# Swaps in a minibinder against the Laroyevirus minor capsid protein

The target is the minor capsid protein from Laroyevirus.

Target sequence: MEAEFLDLMTQSVTVKPKTGFNGYGMAVRGVDAAYPCHVSIKAGEAPARAGGVVTTTGTAWLAGHFPELDTADAAEVPGLGLTAIVAVQHVYDEAGPHHTVLYFGAA

Starting binder: SPKETVREHVDFTKKLTDKAIEKFKKEAPEATKKELKEFIKKANKLFDEASKKIDKGDLSLEQDFEVANQLQIDLSKLTRKMKKKIAKEIANQ

Backbone model:
Amino acid sequence: MEAEFLDLMTQSVTVKPKTGFNGYGMAVRGVDAAYPCHVSIKAGEAPARAGGVVTTTGTAWLAGHFPELDTADAAEVPGLGLTAIVAVQHVYDEAGPHHTVLYFGAA
Amino acid sequence: SPKETVREHVDFTKKLTDKAIEKFKKEAPEATKKELKEFIKKANKLFDEASKKIDKGDLSLEQDFEVANQLQIDLSKLTRKMKKKIAKEIANQ
């Protein structure tokens, strides 16, 4: 990971991954994981996971490539608190997978 | 604003590139100063072209994000080439 990229990663988000359902059909979340990142809090729009458009309230660029976050739906975000993850993007360069971007919004 | 999120992507890429330029100016041997100047010119041109496409407002949201993603790819490639040039010249000193 480039030093100049890591220099921007001065914040952290805590993601709450979903791991299954309990005996009552309720979602079970996995162990919280912290991700070094750069966060920007601005209202906007991004392409949705399922197609179409989602409204966003913030964006996080993560310090690495995290394909396990494709199913993530919630995070604790500096400046937003507990919020929904409404989209996930994986950024690639000529060397392959580079980093993950999370888009936050109101669920 | 619907374009603010894609503009944040362009702005992030700008911040990243500016950090790389900062390190290059500090580390680059005299022999690479011409190449560094050309790198900065080309990076600025790519930023201007991408910003112009997005700001014109003719693109779909997906197309705007494709422009931002291509800008990231192009700048990553240029930055890697410049890093290789600097490393080669340091090794030759």

All structures and binding outcomes here are computed predictions, and none comes from an assay.

## Thr5Tyr/Leu61Asn

The Thr5Tyr/Leu61Asn candidate is predicted to bind far more weakly than the starting design. Binder Thr5 hydrogen-bonds to target Thr56 and the Glu45 backbone, while binder Leu61 rests on target Glu45, Ala46, Pro47 and Val53. The candidate has no reliable pose. Crowding at position 5 or lost hydrophobic contact at 61 could be responsible.

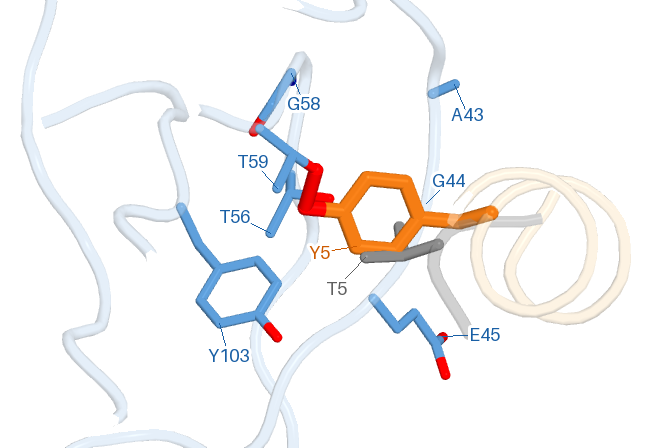
Thr5Tyr near target Glu45, Thr56 and Tyr103, with the old side chain gray, the new one orange and target residues blue. Dashes in these pictures mark polar contacts in a single prediction; the discussion ignores those that don't recur across predictions.

## Leu61Pro

With Leu61Pro, the modelled interface is worse than the starting one. Proline in helix 3 loses leucine's hold on target Glu45, Ala46, Pro47 and Val53, and finds no lasting contact of its own. Binder Thr5 also loses its bond to target Thr56.

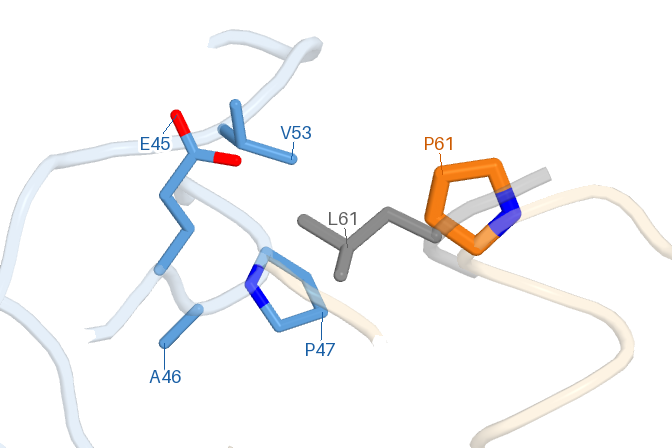
Leu61Pro beside target Glu45, Ala46, Pro47 and Val53.

## Thr79Tyr

Carrying Thr79Tyr, the binder is predicted to bind far worse than the start. In helix 3, threonine only grazes target Glu4, whereas tyrosine lies against Glu4, Phe5 and Leu8. However, the pose shifts, and binder Thr5 and His9 lose their packing against target Tyr103. The ring seems to gain contacts at the expense of existing ones.

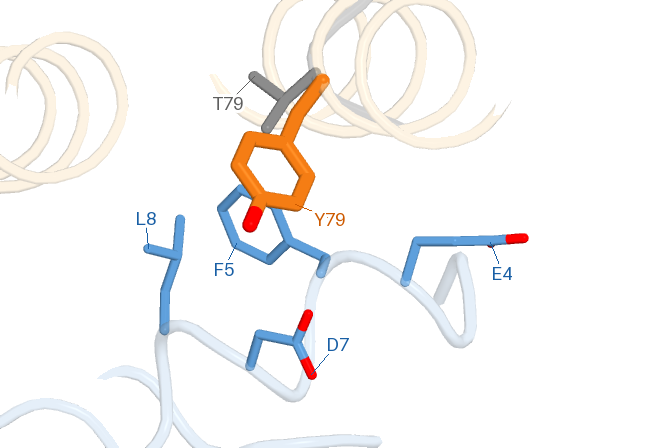
Thr79Tyr near target Glu4, Phe5 and Leu8, with the old binder laid onto the new pose.

## Ser1Tyr/Glu8His

In silico, affinity with Ser1Tyr/Glu8His falls far below that of the start. Binder Ser1 hardly reaches the target, but Glu8 in helix 1 hydrogen-bonds to target Ser40 and forms a salt bridge with Lys42. Losing that acid is a plausible cause, though the swaps come together and leave no dependable pose.

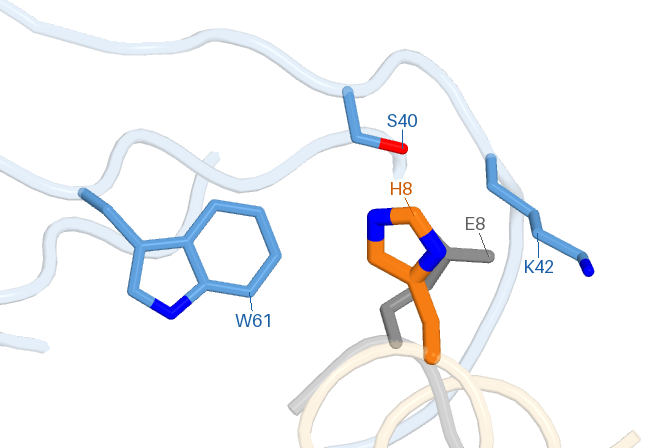
Glu8His beside target Ser40, Lys42 and Trp61.

## Phe12His/Lys19Ile

Introduced into the starting binder, Phe12His/Lys19Ile severely compromises predicted affinity. In helix 1, Phe12 sits among target Phe5, Leu8, Met9, His38 and Trp61, and binder Lys19 lies along target Glu4 and Leu8. Polar histidine probably suits this largely hydrophobic patch poorly, but the new pose is uncertain and neither swap is tested alone.

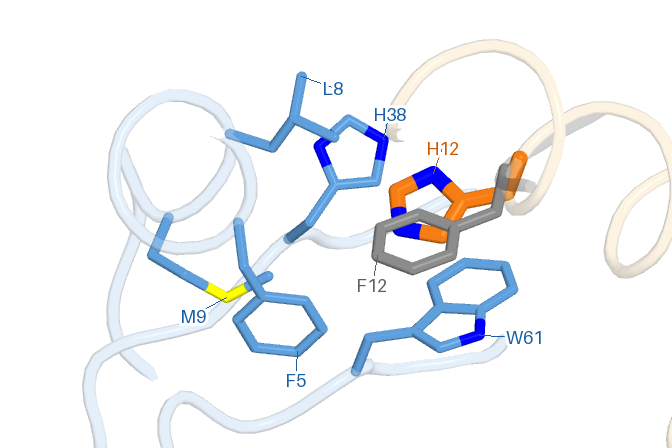
Phe12His laid onto the earlier design's pose, among target Phe5, Leu8, Met9, His38 and Trp61.

## Lys23Arg

The Lys23Arg candidate is expected to bind more strongly than the start, and becomes the best design so far. Both side chains reach from helix 1 to touch target Ala3 and Glu4 and form a salt bridge with Asp7. The unchanged contacts do not explain the gain, though arginine's broader charged group may pair better with the acid.

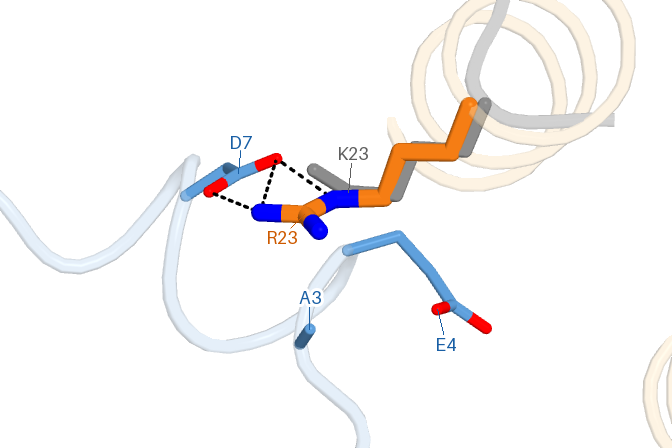
Lys23Arg beside target Ala3, Glu4 and Asp7.

## Lys15Leu

With Lys15Leu, the modelled interface is worse than that of the best design so far. Leucine keeps this helix 1 position against target Leu8, so packing offers no explanation. Lysine's positive charge may matter near the target's acidic helix.

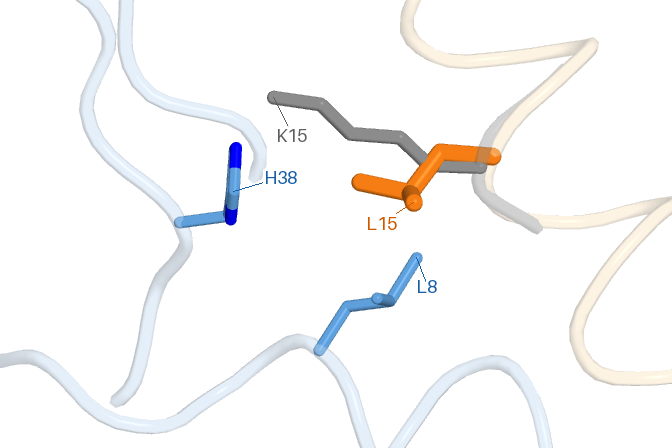
Lys15Leu beside target Leu8 and His38.

## Lys15Asp

Carrying Lys15Asp, the binder is greatly impaired in predicted binding. The short aspartate only brushes target Leu8, where lysine lies against it. Reversing the charge near the target's acidic helix may add to the cost.

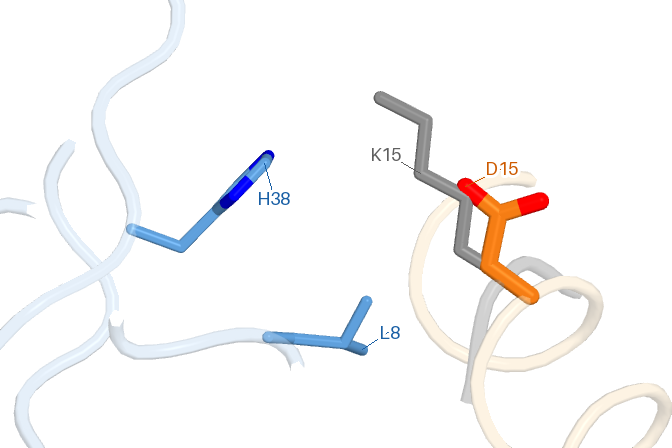
Lys15Asp beside target Leu8 and His38.

## Glu8Asn/Gln72Val

Computed affinity declines sharply with Glu8Asn/Gln72Val. Binder Asn8 keeps the hydrogen bond to target Ser40 but, being neutral, loses the salt bridge with Lys42. Position 72 in helix 3 trades a glancing contact with target Val91 for one with His99. The lost charge may be the cause, although valine also tends to destabilize helices.

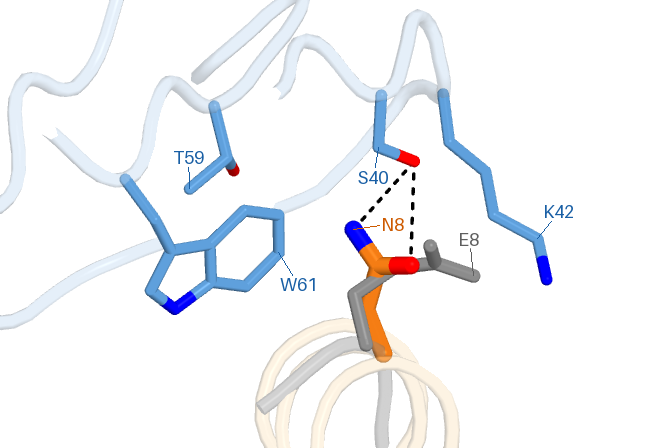
Glu8Asn beside target Ser40, Lys42, Thr59 and Trp61.

## Lys15Ile

Lys15Ile gives a much lower predicted affinity than the best design so far. Isoleucine still meets target Leu8, but binder Leu16, Lys19 and Arg23 lose packing against target Glu4, Asp7 and Ala3, respectively. Branching close to the backbone may disturb how helix 1 sits.

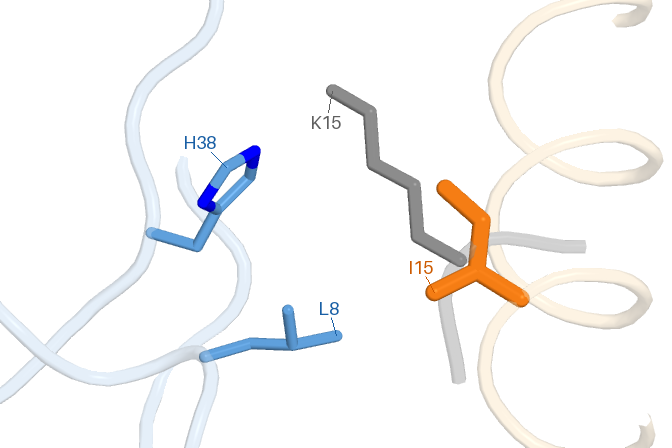
Lys15Ile beside target Leu8 and His38.

## Glu4Asp

The Glu4Asp candidate is predicted to bind more strongly, and the swap joins Lys23Arg in the best design so far. Binder Asp4 stays against target Lys42 but gives up glutamate's salt bridge. Nearby, binder Pro2 gains a backbone-to-backbone hydrogen bond with target Glu45, and binder Thr5 meets target Gly44. The shorter side chain may let the start of helix 1 settle against this strand.

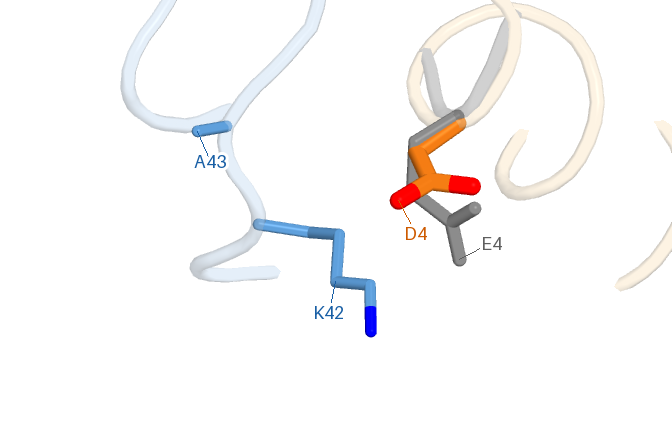
Glu4Asp beside target Lys42 and Ala43.

## Thr5Asp/Glu8Arg

With Thr5Asp/Glu8Arg, the modelled interface is far worse. Binder Asp5 keeps threonine's hydrogen bonds but leaves target Tyr103. Binder Arg8 exchanges the bond to target Ser40 for bonds to Thr59 and the backbone of Lys42 and Ala43, and binder Pro2 loses its backbone bond. Each swap brings like charges together, at target Glu45 and Lys42 respectively, which may outweigh the new bonds.

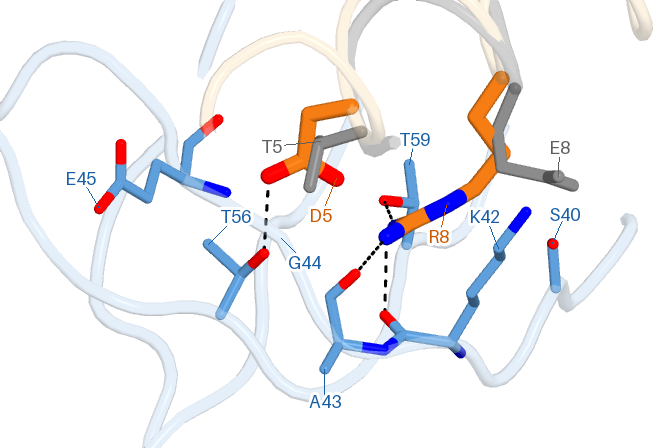
Thr5Asp/Glu8Arg near target Ser40, Lys42, Ala43, Glu45, Thr56 and Thr59.

## Lys15Gly

Carrying Lys15Gly, the binder is expected to bind far more weakly. Glycine has no side chain to reach target Leu8, and binder Leu16 loses contact with target Glu4. Its flexibility probably loosens helix 1 as well.

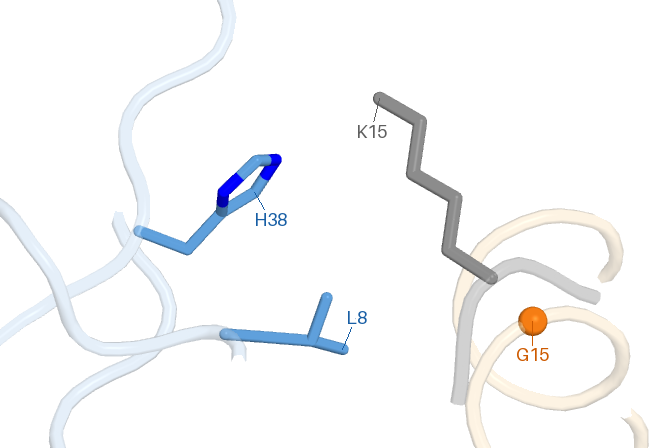
Lys15Gly beside target Leu8 and His38.

## Glu8Asp/Gln72Phe

In silico, Glu8Asp/Gln72Phe improves affinity over the best design so far, and both swaps are carried forward. Binder Asp8 keeps the bond to target Ser40, touches Trp61 and makes the Lys42 salt bridge that glutamate no longer shows at this stage. Binder Phe72 lies against target Val91, His98 and His99, a surface glutamine scarcely reaches. The gain could come from the better-placed acid, the ring or both.

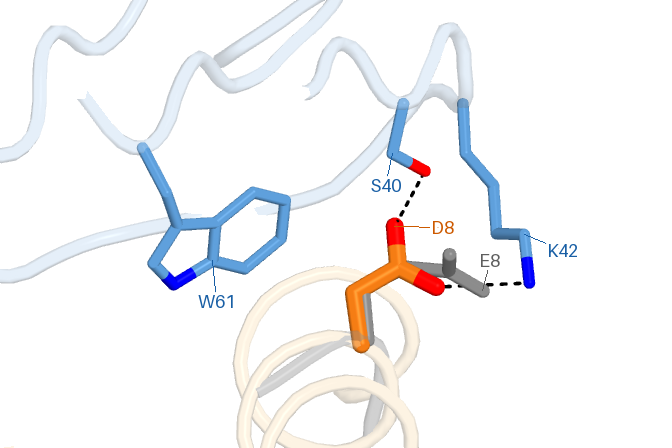
Glu8Asp beside target Ser40, Lys42 and Trp61.

## Thr5Asp

Introduced alone, Thr5Asp severely compromises predicted affinity. The hydrogen bonds to target Glu45 and Thr56 survive, but contact with Tyr103 goes, as does binder Pro2's backbone bond. This site seems to need threonine's shape, including its methyl group, as well as its polarity.

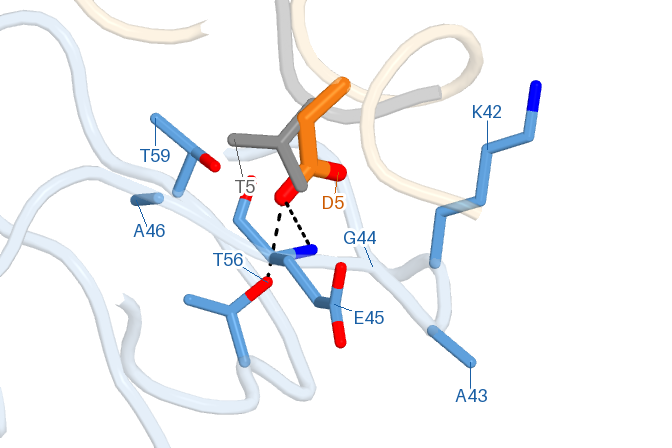
Thr5Asp near target Gly44, Glu45 and Thr56.

## Thr5Asn

The Thr5Asn candidate is predicted to bind far more weakly than the best design so far. Asparagine keeps the hydrogen bonds but misses target Tyr103. Binder Pro2 lets go of target Glu45, and binder Asp8 loses its salt bridge. Since asparagine is neutral, charge alone is unlikely to explain the losses at position 5.

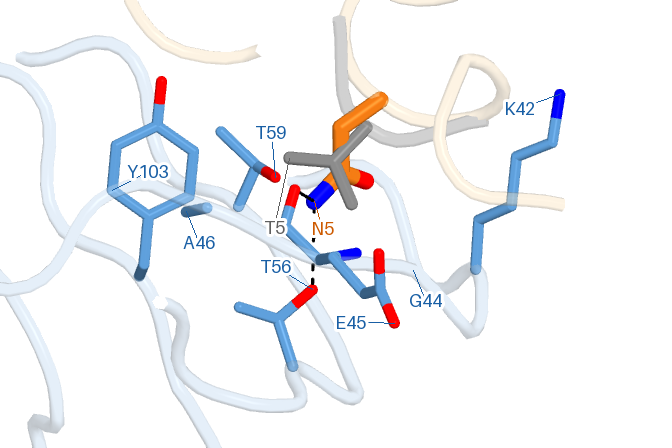
Thr5Asn near target Gly44, Glu45, Thr56 and Tyr103.

## Pro2Ala

With Pro2Ala, the modelled interface is about equal to that of the best design so far, and proline stays. Alanine in this opening loop keeps both the packing and the backbone bond with target Glu45. That bond uses no side-chain atoms, which may explain the tolerance.

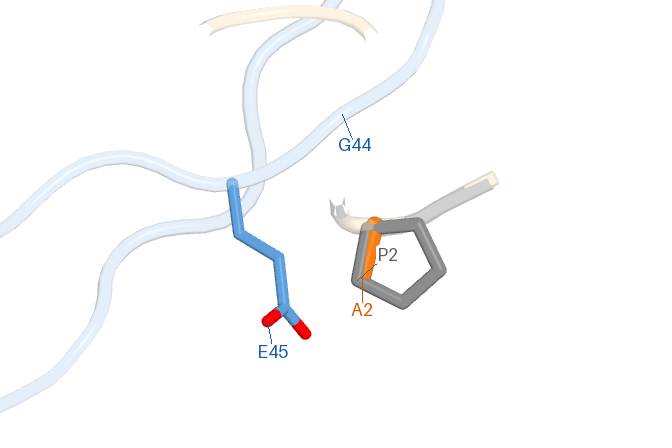
Pro2Ala beside target Gly44 and Glu45.

## Phe72Tyr

Carrying Phe72Tyr, the binder is essentially unchanged in predicted binding, and phenylalanine stays. Tyrosine still rests on target Val91 and His99, and replaces packing against His98 with a hydrogen bond. The hydroxyl appears to bring no net benefit.

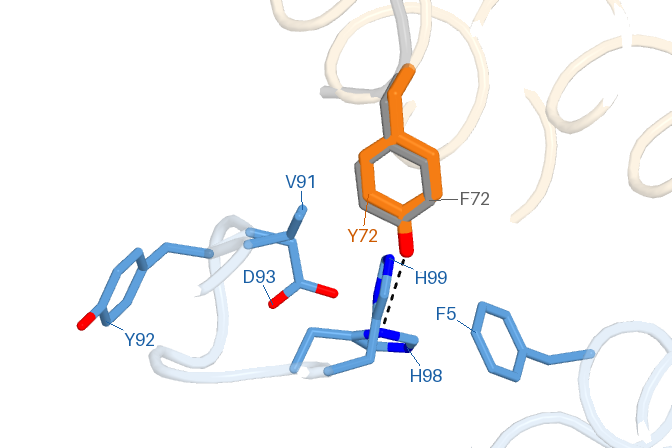
Phe72Tyr near target Val91, His98 and His99.

## Asp4Trp

Computed affinity drops steeply with Asp4Trp. Tryptophan still touches target Lys42, but binder Pro2 loses its backbone bond, and binder Thr5 and Asp8 lose contact with target Gly44 and Trp61, respectively. The bulky ring may pry the start of helix 1 away.

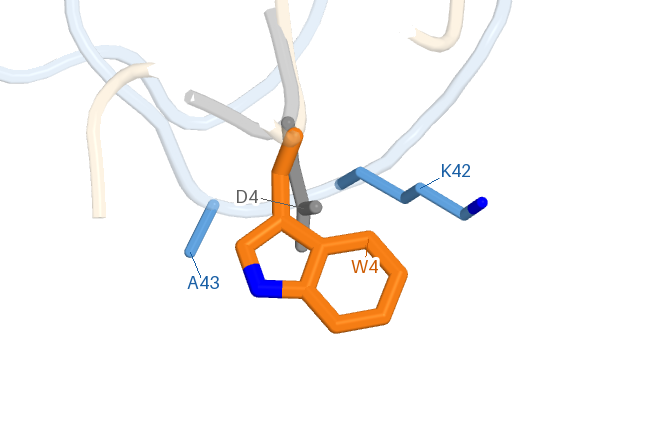
Asp4Trp beside target Lys42 and Ala43.

## Glu4Asp/Glu8Asp/Lys23Arg/Gln72Phe

The best design overall carries Glu4Asp/Glu8Asp/Lys23Arg/Gln72Phe. It is predicted to bind far better than the start, with a confidently modelled interface.

Final binder: SPKDTVRDHVDFTKKLTDKAIERFKKEAPEATKKELKEFIKKANKLFDEASKKIDKGDLSLEQDFEVANQLFIDLSKLTRKMKKKIAKEIANQ

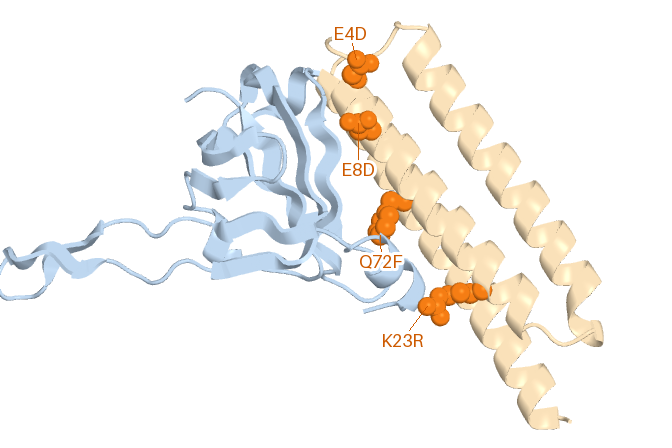
The final complex, with the target pale blue, the binder pale orange and side chains that differ from the start as orange spheres.

## What this target wants from a binder

The predictions favor compact side chains where helix 1 meets the target's strands: Asp4 beside target Lys42, Thr5 against target Glu45, Thr56 and Tyr103, and an acid at 8 facing target Ser40 and Lys42. Further along, they favor keeping Phe12 in the hydrophobic patch and Lys15 over target Leu8, with Arg23 paired to target Asp7.

On helix 3, they favor Leu61 against target Pro47 and Val53, and an aromatic ring at 72, although the ring's benefit is seen only together with Asp8. Binder His9, Phe65, Arg80 and Lys83 also contribute contacts but are never varied.

The predictions disfavor bulk at binder positions 4 and 79, proline at 61, and every replacement tried for Thr5 or Lys15. New contacts tend not to pay when they unseat helix 1.